Engineer: The target is a DNA-binding protein from Enterobacterales: MAQGSTRSKVELFRKVFITHARQAGGSFVTVADRARIARHFLDYLKDNGIKLRQMDSLKVKYIEHYIAERKANNISHRTLQNEMSMLRAILAQAGKHKLADPDNARLSNRALGIADTSR

The starting nanobody, numbered sequentially like the target, is: QVQLVESGGGLVQAGGSLRLSCAASGSIFKILFAGWYRQAPGKQREVVATSLSEDDFVYADSVKGRFTISRDNDKNTVDLQMNNLKPEDTADYYCRAIFKFSPGDNKRYWGQGTQVTVSS

Here is the predicted structure of the unmutated complex.
Amino acid sequence: MAQGSTRSKVELFRKVFITHARQAGGSFVTVADRARIARHFLDYLKDNGIKLRQMDSLKVKYIEHYIAERKANNISHRTLQNEMSMLRAILAQAGKHKLADPDNARLSNRALGIADTSR
Amino acid sequence: QVQLVESGGGLVQAGGSLRLSCAASGSIFKILFAGWYRQAPGKQREVVATSLSEDDFVYADSVKGRFTISRDNDKNTVDLQMNNLKPEDTADYYCRAIFKFSPGDNKRYWGQGTQVTVSS
Repeated sequence: MAQGSTRSKVELFRKVFITHARQAGGSFVTVADRARIARHFLDYLKDNGIKLRQMDSLKVKYIEHYIAERKANNISHRTLQNEMSMLRAILAQAGKHKLADPDNARLSNRALGIADTSR
Repeated sequence: QVQLVESGGGLVQAGGSLRLSCAASGSIFKILFAGWYRQAPGKQREVVATSLSEDDFVYADSVKGRFTISRDNDKNTVDLQMNNLKPEDTADYYCRAIFKFSPGDNKRYWGQGTQVTVSS
């Protein structure tokens, strides 16, 4: 497959991900916020050389590492909980229901270490 | 005061090797995240290699098999071993890192860059 074709698929993935962010429902303000969060995640992927061509290529570890980097940048647990809620909405809209599950074994707030209370 | 210091750049013949190093010049801390980036004249900065964790690394397709990123947790350095260099690798190379300075005090640092020139 030609390299230009690979780049085109990565650009298409970005557009599809943002489209899911816009179509996942809610008020105008919620949609705008979710699109912004989607762009932050996509920029994280780009900044780290992670080239995704389709939704099925999105792995749990990329979300785990994204949250870990944001924690390392001193982003609050409350903000990260909101970002994960928005990312889960995008994933559910995209049909990735296992990743979107708030009780996912690896992507729950507790598993990601962004829960506010210890148990 | 902590500064991110890059070293190892220079002029090298095609097929040669260079090792870039990225080190903190300040107090004891630990590397949480690191990566190497490059910018050729007239082009956008691109990722070369990143260390997502101690065990998870990502490489640009153009450097896979030739470049290796590594961490030294004892020295708090992040190195880029560049082998079989090509003229297309000519660029300013930048380190980016997130260091833990103290409990709850993490900061992102960019190096000032080191020039790599690969002559044919």

All structures, and all judgments of whether binding rises, falls or holds, are computed rather than measured.

How would you rate V58H in CDR2: better, worse or a tie?

Analyst: Predicted better, so it becomes the current lead. Valine packs against the target's G49, while the larger histidine also reaches I50. The pose shifts, adding hydrogen bonds to the target's N48, K61 and Y62 and giving up packing on N48 and A72, so the benefit may be partly indirect.

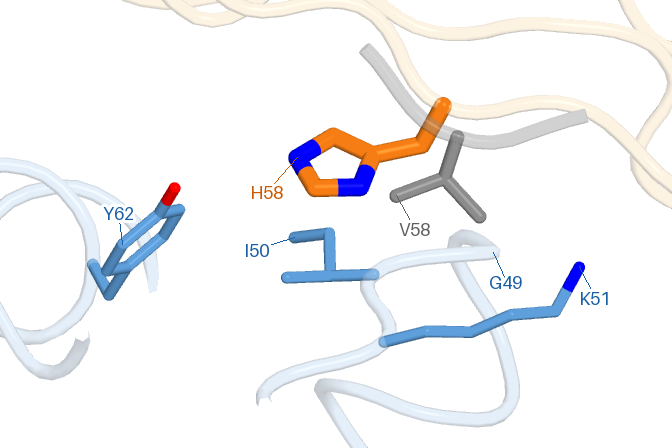
V58H near target G49, I50, K51 and Y62, with the old binder laid onto the new pose (old side chain gray, new orange, target blue). Here and below, any dashes link polar atoms that lie close in one sampled model; the discussion ignores those that don't recur across predictions.

Engineer: Is T50V+G104Y+R108Y likely to gain or lose affinity?

Analyst: Likely to lose a great deal, with no reliable pose. The mutations remove T50's hydroxyl, which bonds to the target's N48 backbone, and R108's salt bridge to target E69. They also put a ring where G104's backbone bonds to target K71 and A111. None can be blamed individually.

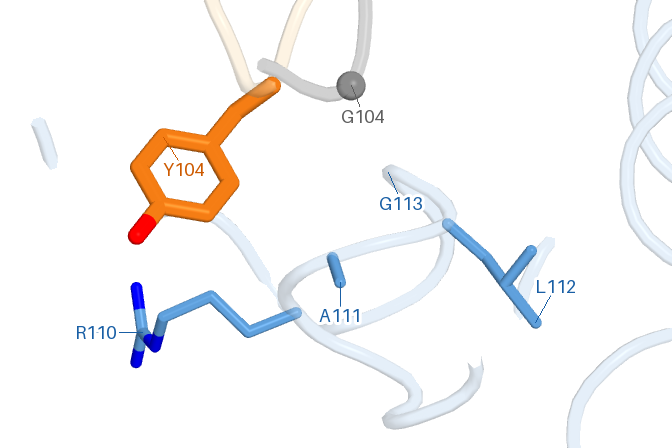
G104Y beside target R110, A111, L112 and G113.

Engineer: What should T50P+D56F+N106L do to target engagement?

Analyst: Probably weaken it severely; no dependable pose emerges. Proline lacks T50's hydroxyl, and phenylalanine cannot replace D56's salt bridge to target K61. These losses are plausible causes, but N106, which lies against target A68, changes too.

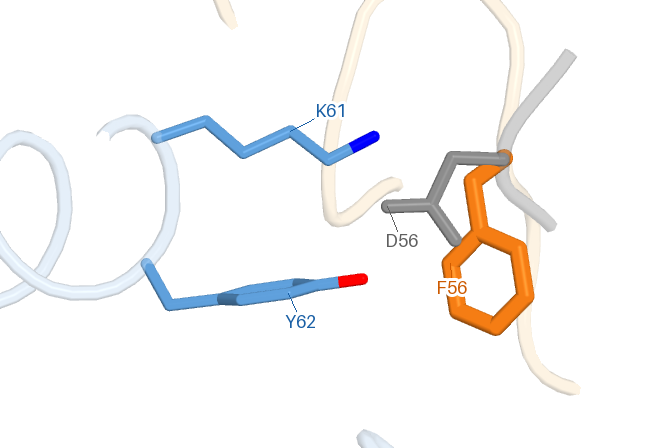
D56F near target K61 and Y62, with the variant laid onto the earlier pose.

Engineer: Would P103R in CDR3 improve on the current lead?

Analyst: No, it is a predicted setback. Proline only grazes target A111, and arginine finds no lasting partner. The pose moves and hydrogen bonds to target K61 and Y62 disappear, suggesting an indirect cost.

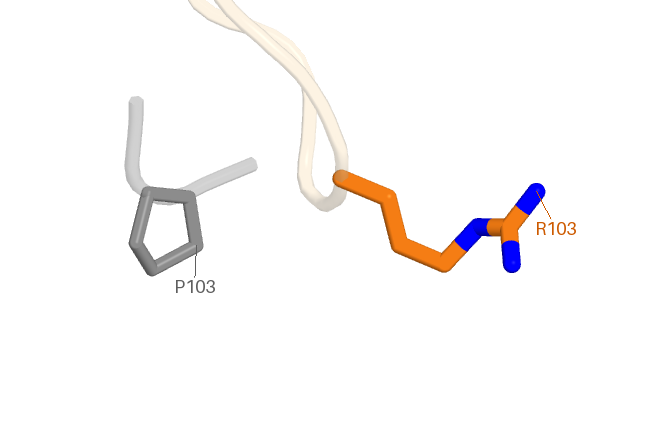
P103R, with the old binder laid onto the new pose.

Engineer: Will the target be bound less tightly after G104S?

Analyst: Yes, less tightly in the prediction. Serine keeps glycine's backbone bond to target K71 but loses the one to A111, and binder S53 lets go of target K61. The small side chain seems to offer nothing in return.

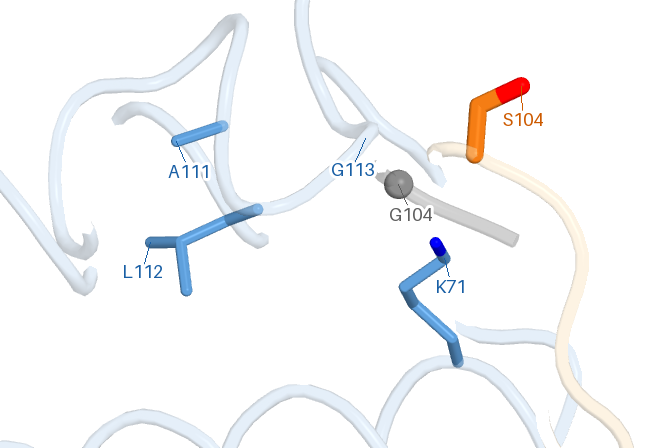
G104S near target K71, A111, L112 and G113.

Engineer: What does L52Y+D56S+Y59F do to affinity?

Analyst: It lowers predicted affinity sharply and leaves the pose uncertain. Binder L52 nestles among target I50, K61, Y62 and H65, where tyrosine may be too bulky, and serine removes D56's charge. Y59 bonds to target K51 through its backbone, which phenylalanine retains, but the effects cannot be separated.

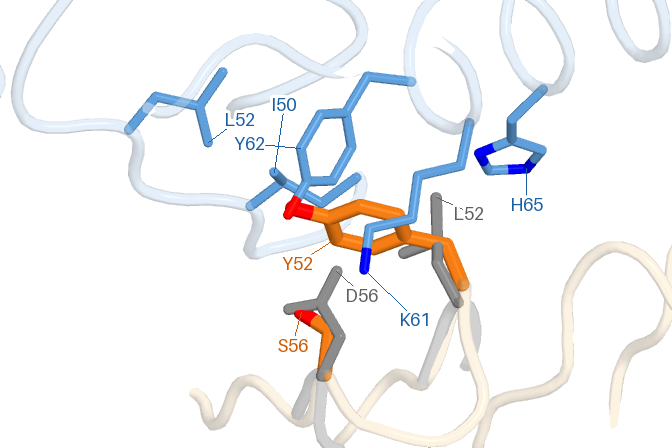
L52Y and D56S near target I50, L52, K61, Y62 and H65, with the variant laid onto the earlier pose.

Engineer: Is L52D better, worse or a tie?

Analyst: Predicted far worse, with no trustworthy pose. Leucine offers a nonpolar surface to target I50, Y62 and H65. A short, charged aspartate would probably pack poorly there and be costly to bury.

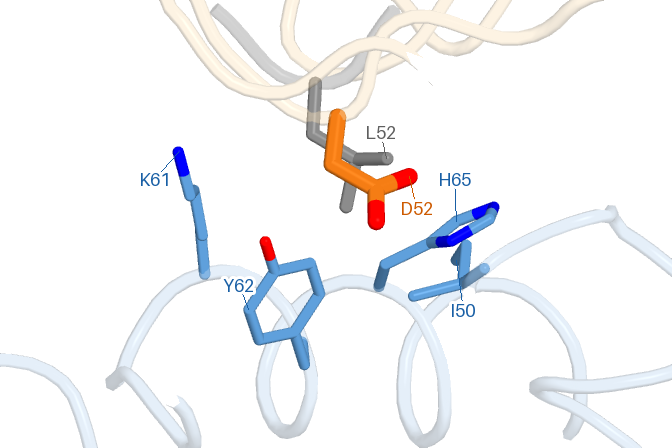
L52D near target I50, K61, Y62 and H65, with the variant laid onto the earlier pose.

Engineer: Should D56R gain or lose affinity?

Analyst: It is expected to lose heavily, and the model cannot place it confidently. Aspartate pairs with target K61 and hydrogen-bonds to Y62. Arginine would face that lysine with another positive charge, presumably turning attraction into repulsion.

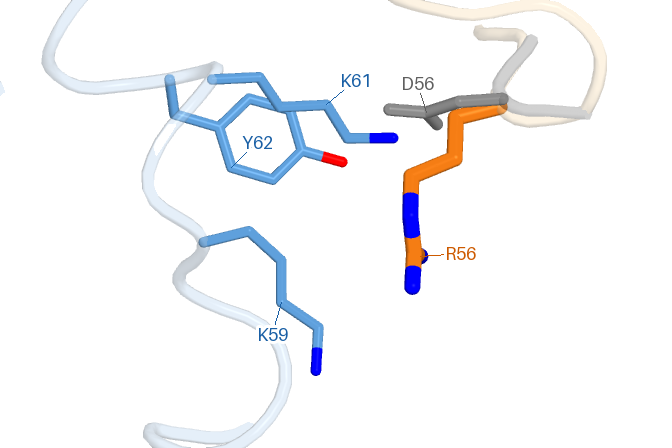
D56R near target K59, K61 and Y62, with the variant laid onto the earlier pose.

Engineer: What do you predict for engagement with F33L in CDR1?

Analyst: Probably weaker engagement. Phenylalanine spans target N48 and H65, whereas leucine touches only H65. The ring's greater reach appears useful.

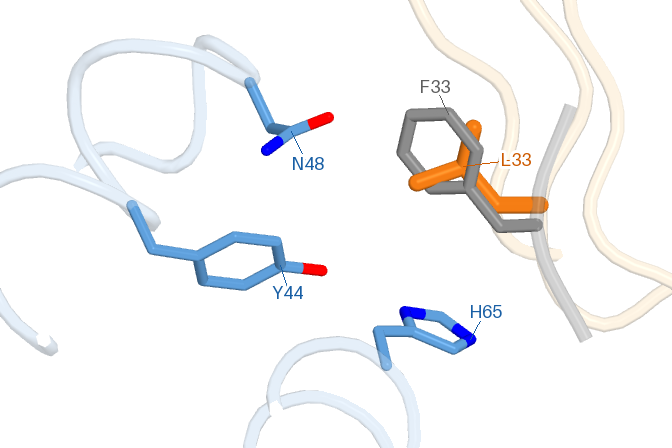
F33L near target Y44, N48 and H65.

Engineer: Would swapping to N106F in CDR3 improve our hit?

Analyst: Yes, a large predicted improvement, making this candidate the current lead. Asparagine rests only on target A68, while phenylalanine covers E64, A68, K71 and L112. The ring probably buries nonpolar surface, including the carbon portions of those charged side chains. Framework V47 also gains packing on target D47.

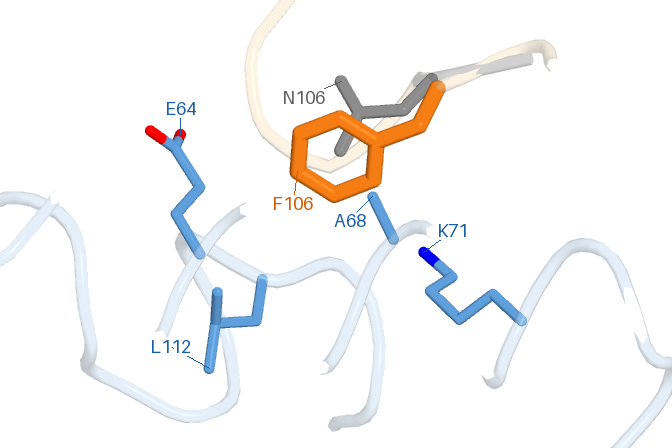
N106F among target E64, A68, K71 and L112.

Engineer: Does L32Y+G104F+R108Q loosen binding?

Analyst: No, it is predicted to tighten it, and this becomes the current lead. Position 32 moves its packing from target E64 to H65 and A68. F104 trades glycine's backbone bonds for packing on target G113 and T117, while P103 takes up a bond to K71. Q108 keeps the hydrogen bond to target N73 but gives up the E69 salt bridge. The added aromatic packing may outweigh the losses, though no single mutation can be credited.

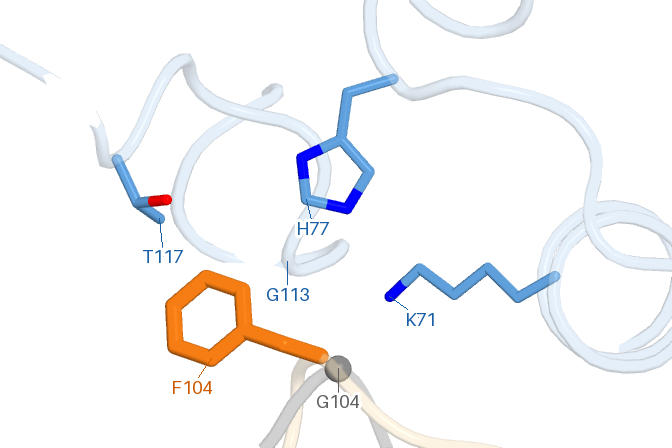
G104F near target K71, H77, G113 and T117, with the old binder laid onto the new pose.

Engineer: How does P103G affect affinity?

Analyst: Predicted affinity holds steady, so the current lead stays. Position 103 loses its backbone bond to target K71, but neighboring F104 picks one up and also packs on target L112, which may compensate.

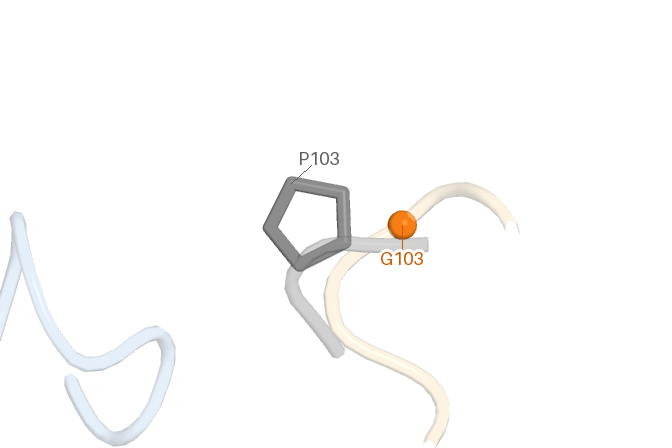
P103G, with the old binder laid onto the new pose.

Engineer: Better, worse or a tie for T50G?

Analyst: Far worse, by prediction. Threonine packs on target N48 and bonds to its backbone, and glycine does neither. Contacts with target G49 and N73 also vanish, suggesting that this small polar side chain helps seat the binder.

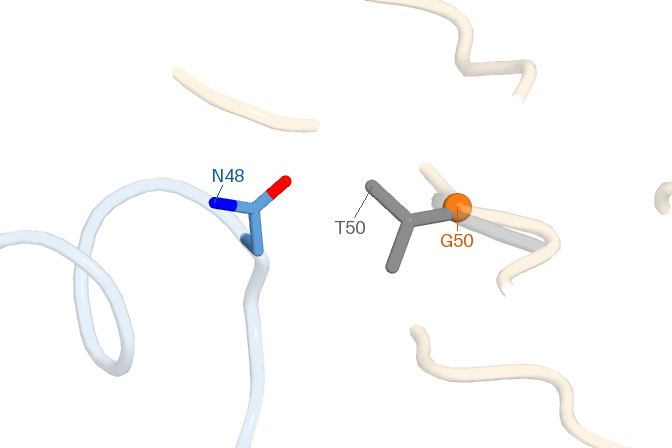
T50G beside target N48.

Engineer: Is D56N likely to gain or lose affinity?

Analyst: Likely to lose a lot. Asparagine still packs on target K61 but cannot form the salt bridge, and the bond to target N73 also drops out. With the shape nearly unchanged, the negative charge looks like the essential feature.

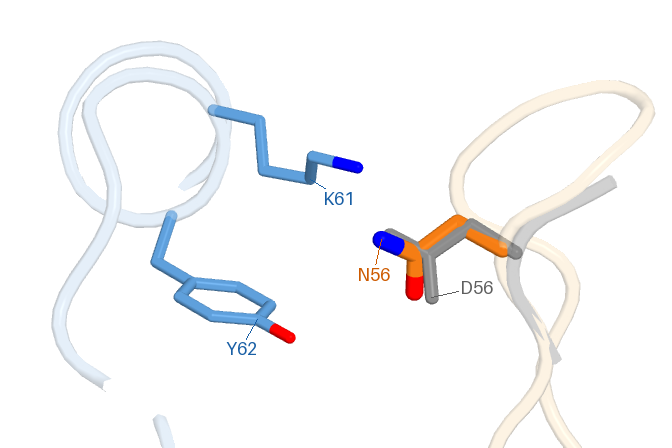
D56N near target K61 and Y62.

Engineer: What follows for engagement from Y59I?

Analyst: Probably no change, and the current lead is kept. Both residues bond to target K51 through their backbone, so the side chain appears to matter little.

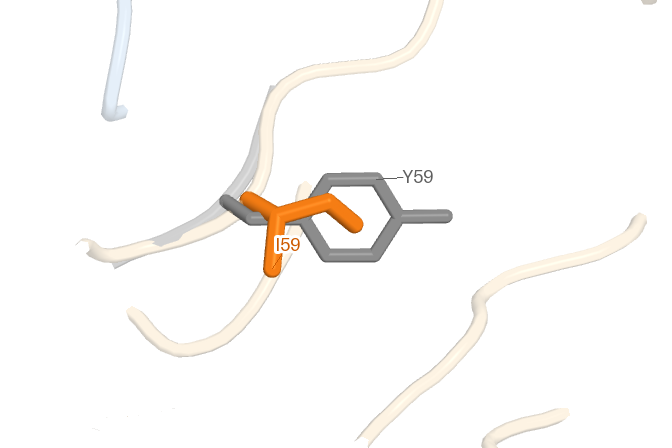
The Y59I mutation in the binder.

Engineer: Would Q108T be a step up from the current lead?

Analyst: No, a major predicted setback. Glutamine hydrogen-bonds to target N73, while threonine merely brushes A72. It seems too short to reach, although a single bond may not explain so large a drop.

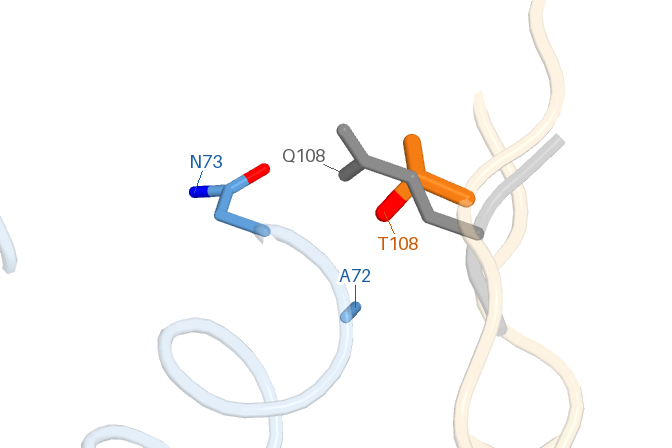
Q108T near target A72 and N73.

Engineer: Will I28V+F29G+P103R leave the target less tightly bound?

Analyst: No, about equally tightly in the model, so it is not adopted. CDR1 positions 28 and 29 have no stable target contact before or after. R103 keeps the backbone bond to target K71 and adds a bond to R110's backbone, unlike the partnerless arginine in the earlier candidate. Framework Y37 gains a bond to target D47, perhaps helping offset the loss of Q108's bond to N73.

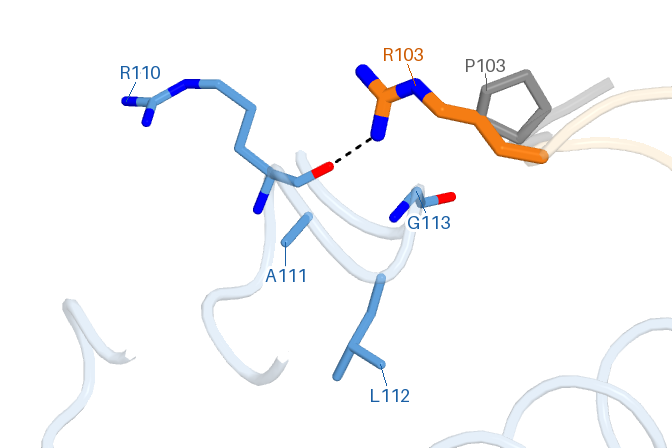
P103R near target R110, A111, L112 and G113.

Engineer: Which design comes out best overall?

Analyst: The one carrying L32Y+V58H+G104F+N106F+R108Q, predicted to bind far better than the start, with a confidently modelled interface: QVQLVESGGGLVQAGGSLRLSCAASGSIFKIYFAGWYRQAPGKQREVVATSLSEDDFHYADSVKGRFTISRDNDKNTVDLQMNNLKPEDTADYYCRAIFKFSPFDFKQYWGQGTQVTVSS

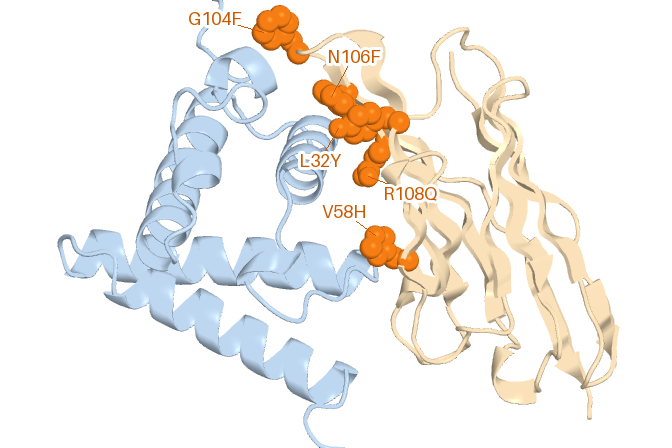
The final complex, target pale blue and binder pale orange, with side chains that differ from the start as orange spheres.

Engineer: What does this target want from a binder?

Analyst: In CDR2, the predictions favor a negative charge at 56 for target K61, leucine at 52 against target I50, Y62 and H65, threonine at 50 for target N48, and histidine at 58 over target G49 and I50.

They also favor aromatic packing, most clearly F106 on the target helix around A68 and K71, and F33 against target N48. Y32 and F104 fit that pattern, but are supported only together with R108Q. Position 108 appears to prefer a long polar side chain near target N73. Binder R96 keeps a salt bridge to target E69, though it is never varied.

Position 59 accepts isoleucine, and tolerance at 103 depends on context. The predictions argue against neutralizing or reversing D56, putting aspartate at 52, placing serine at 104, and shrinking the side chains at 33, 50 or 108 from those in the final design.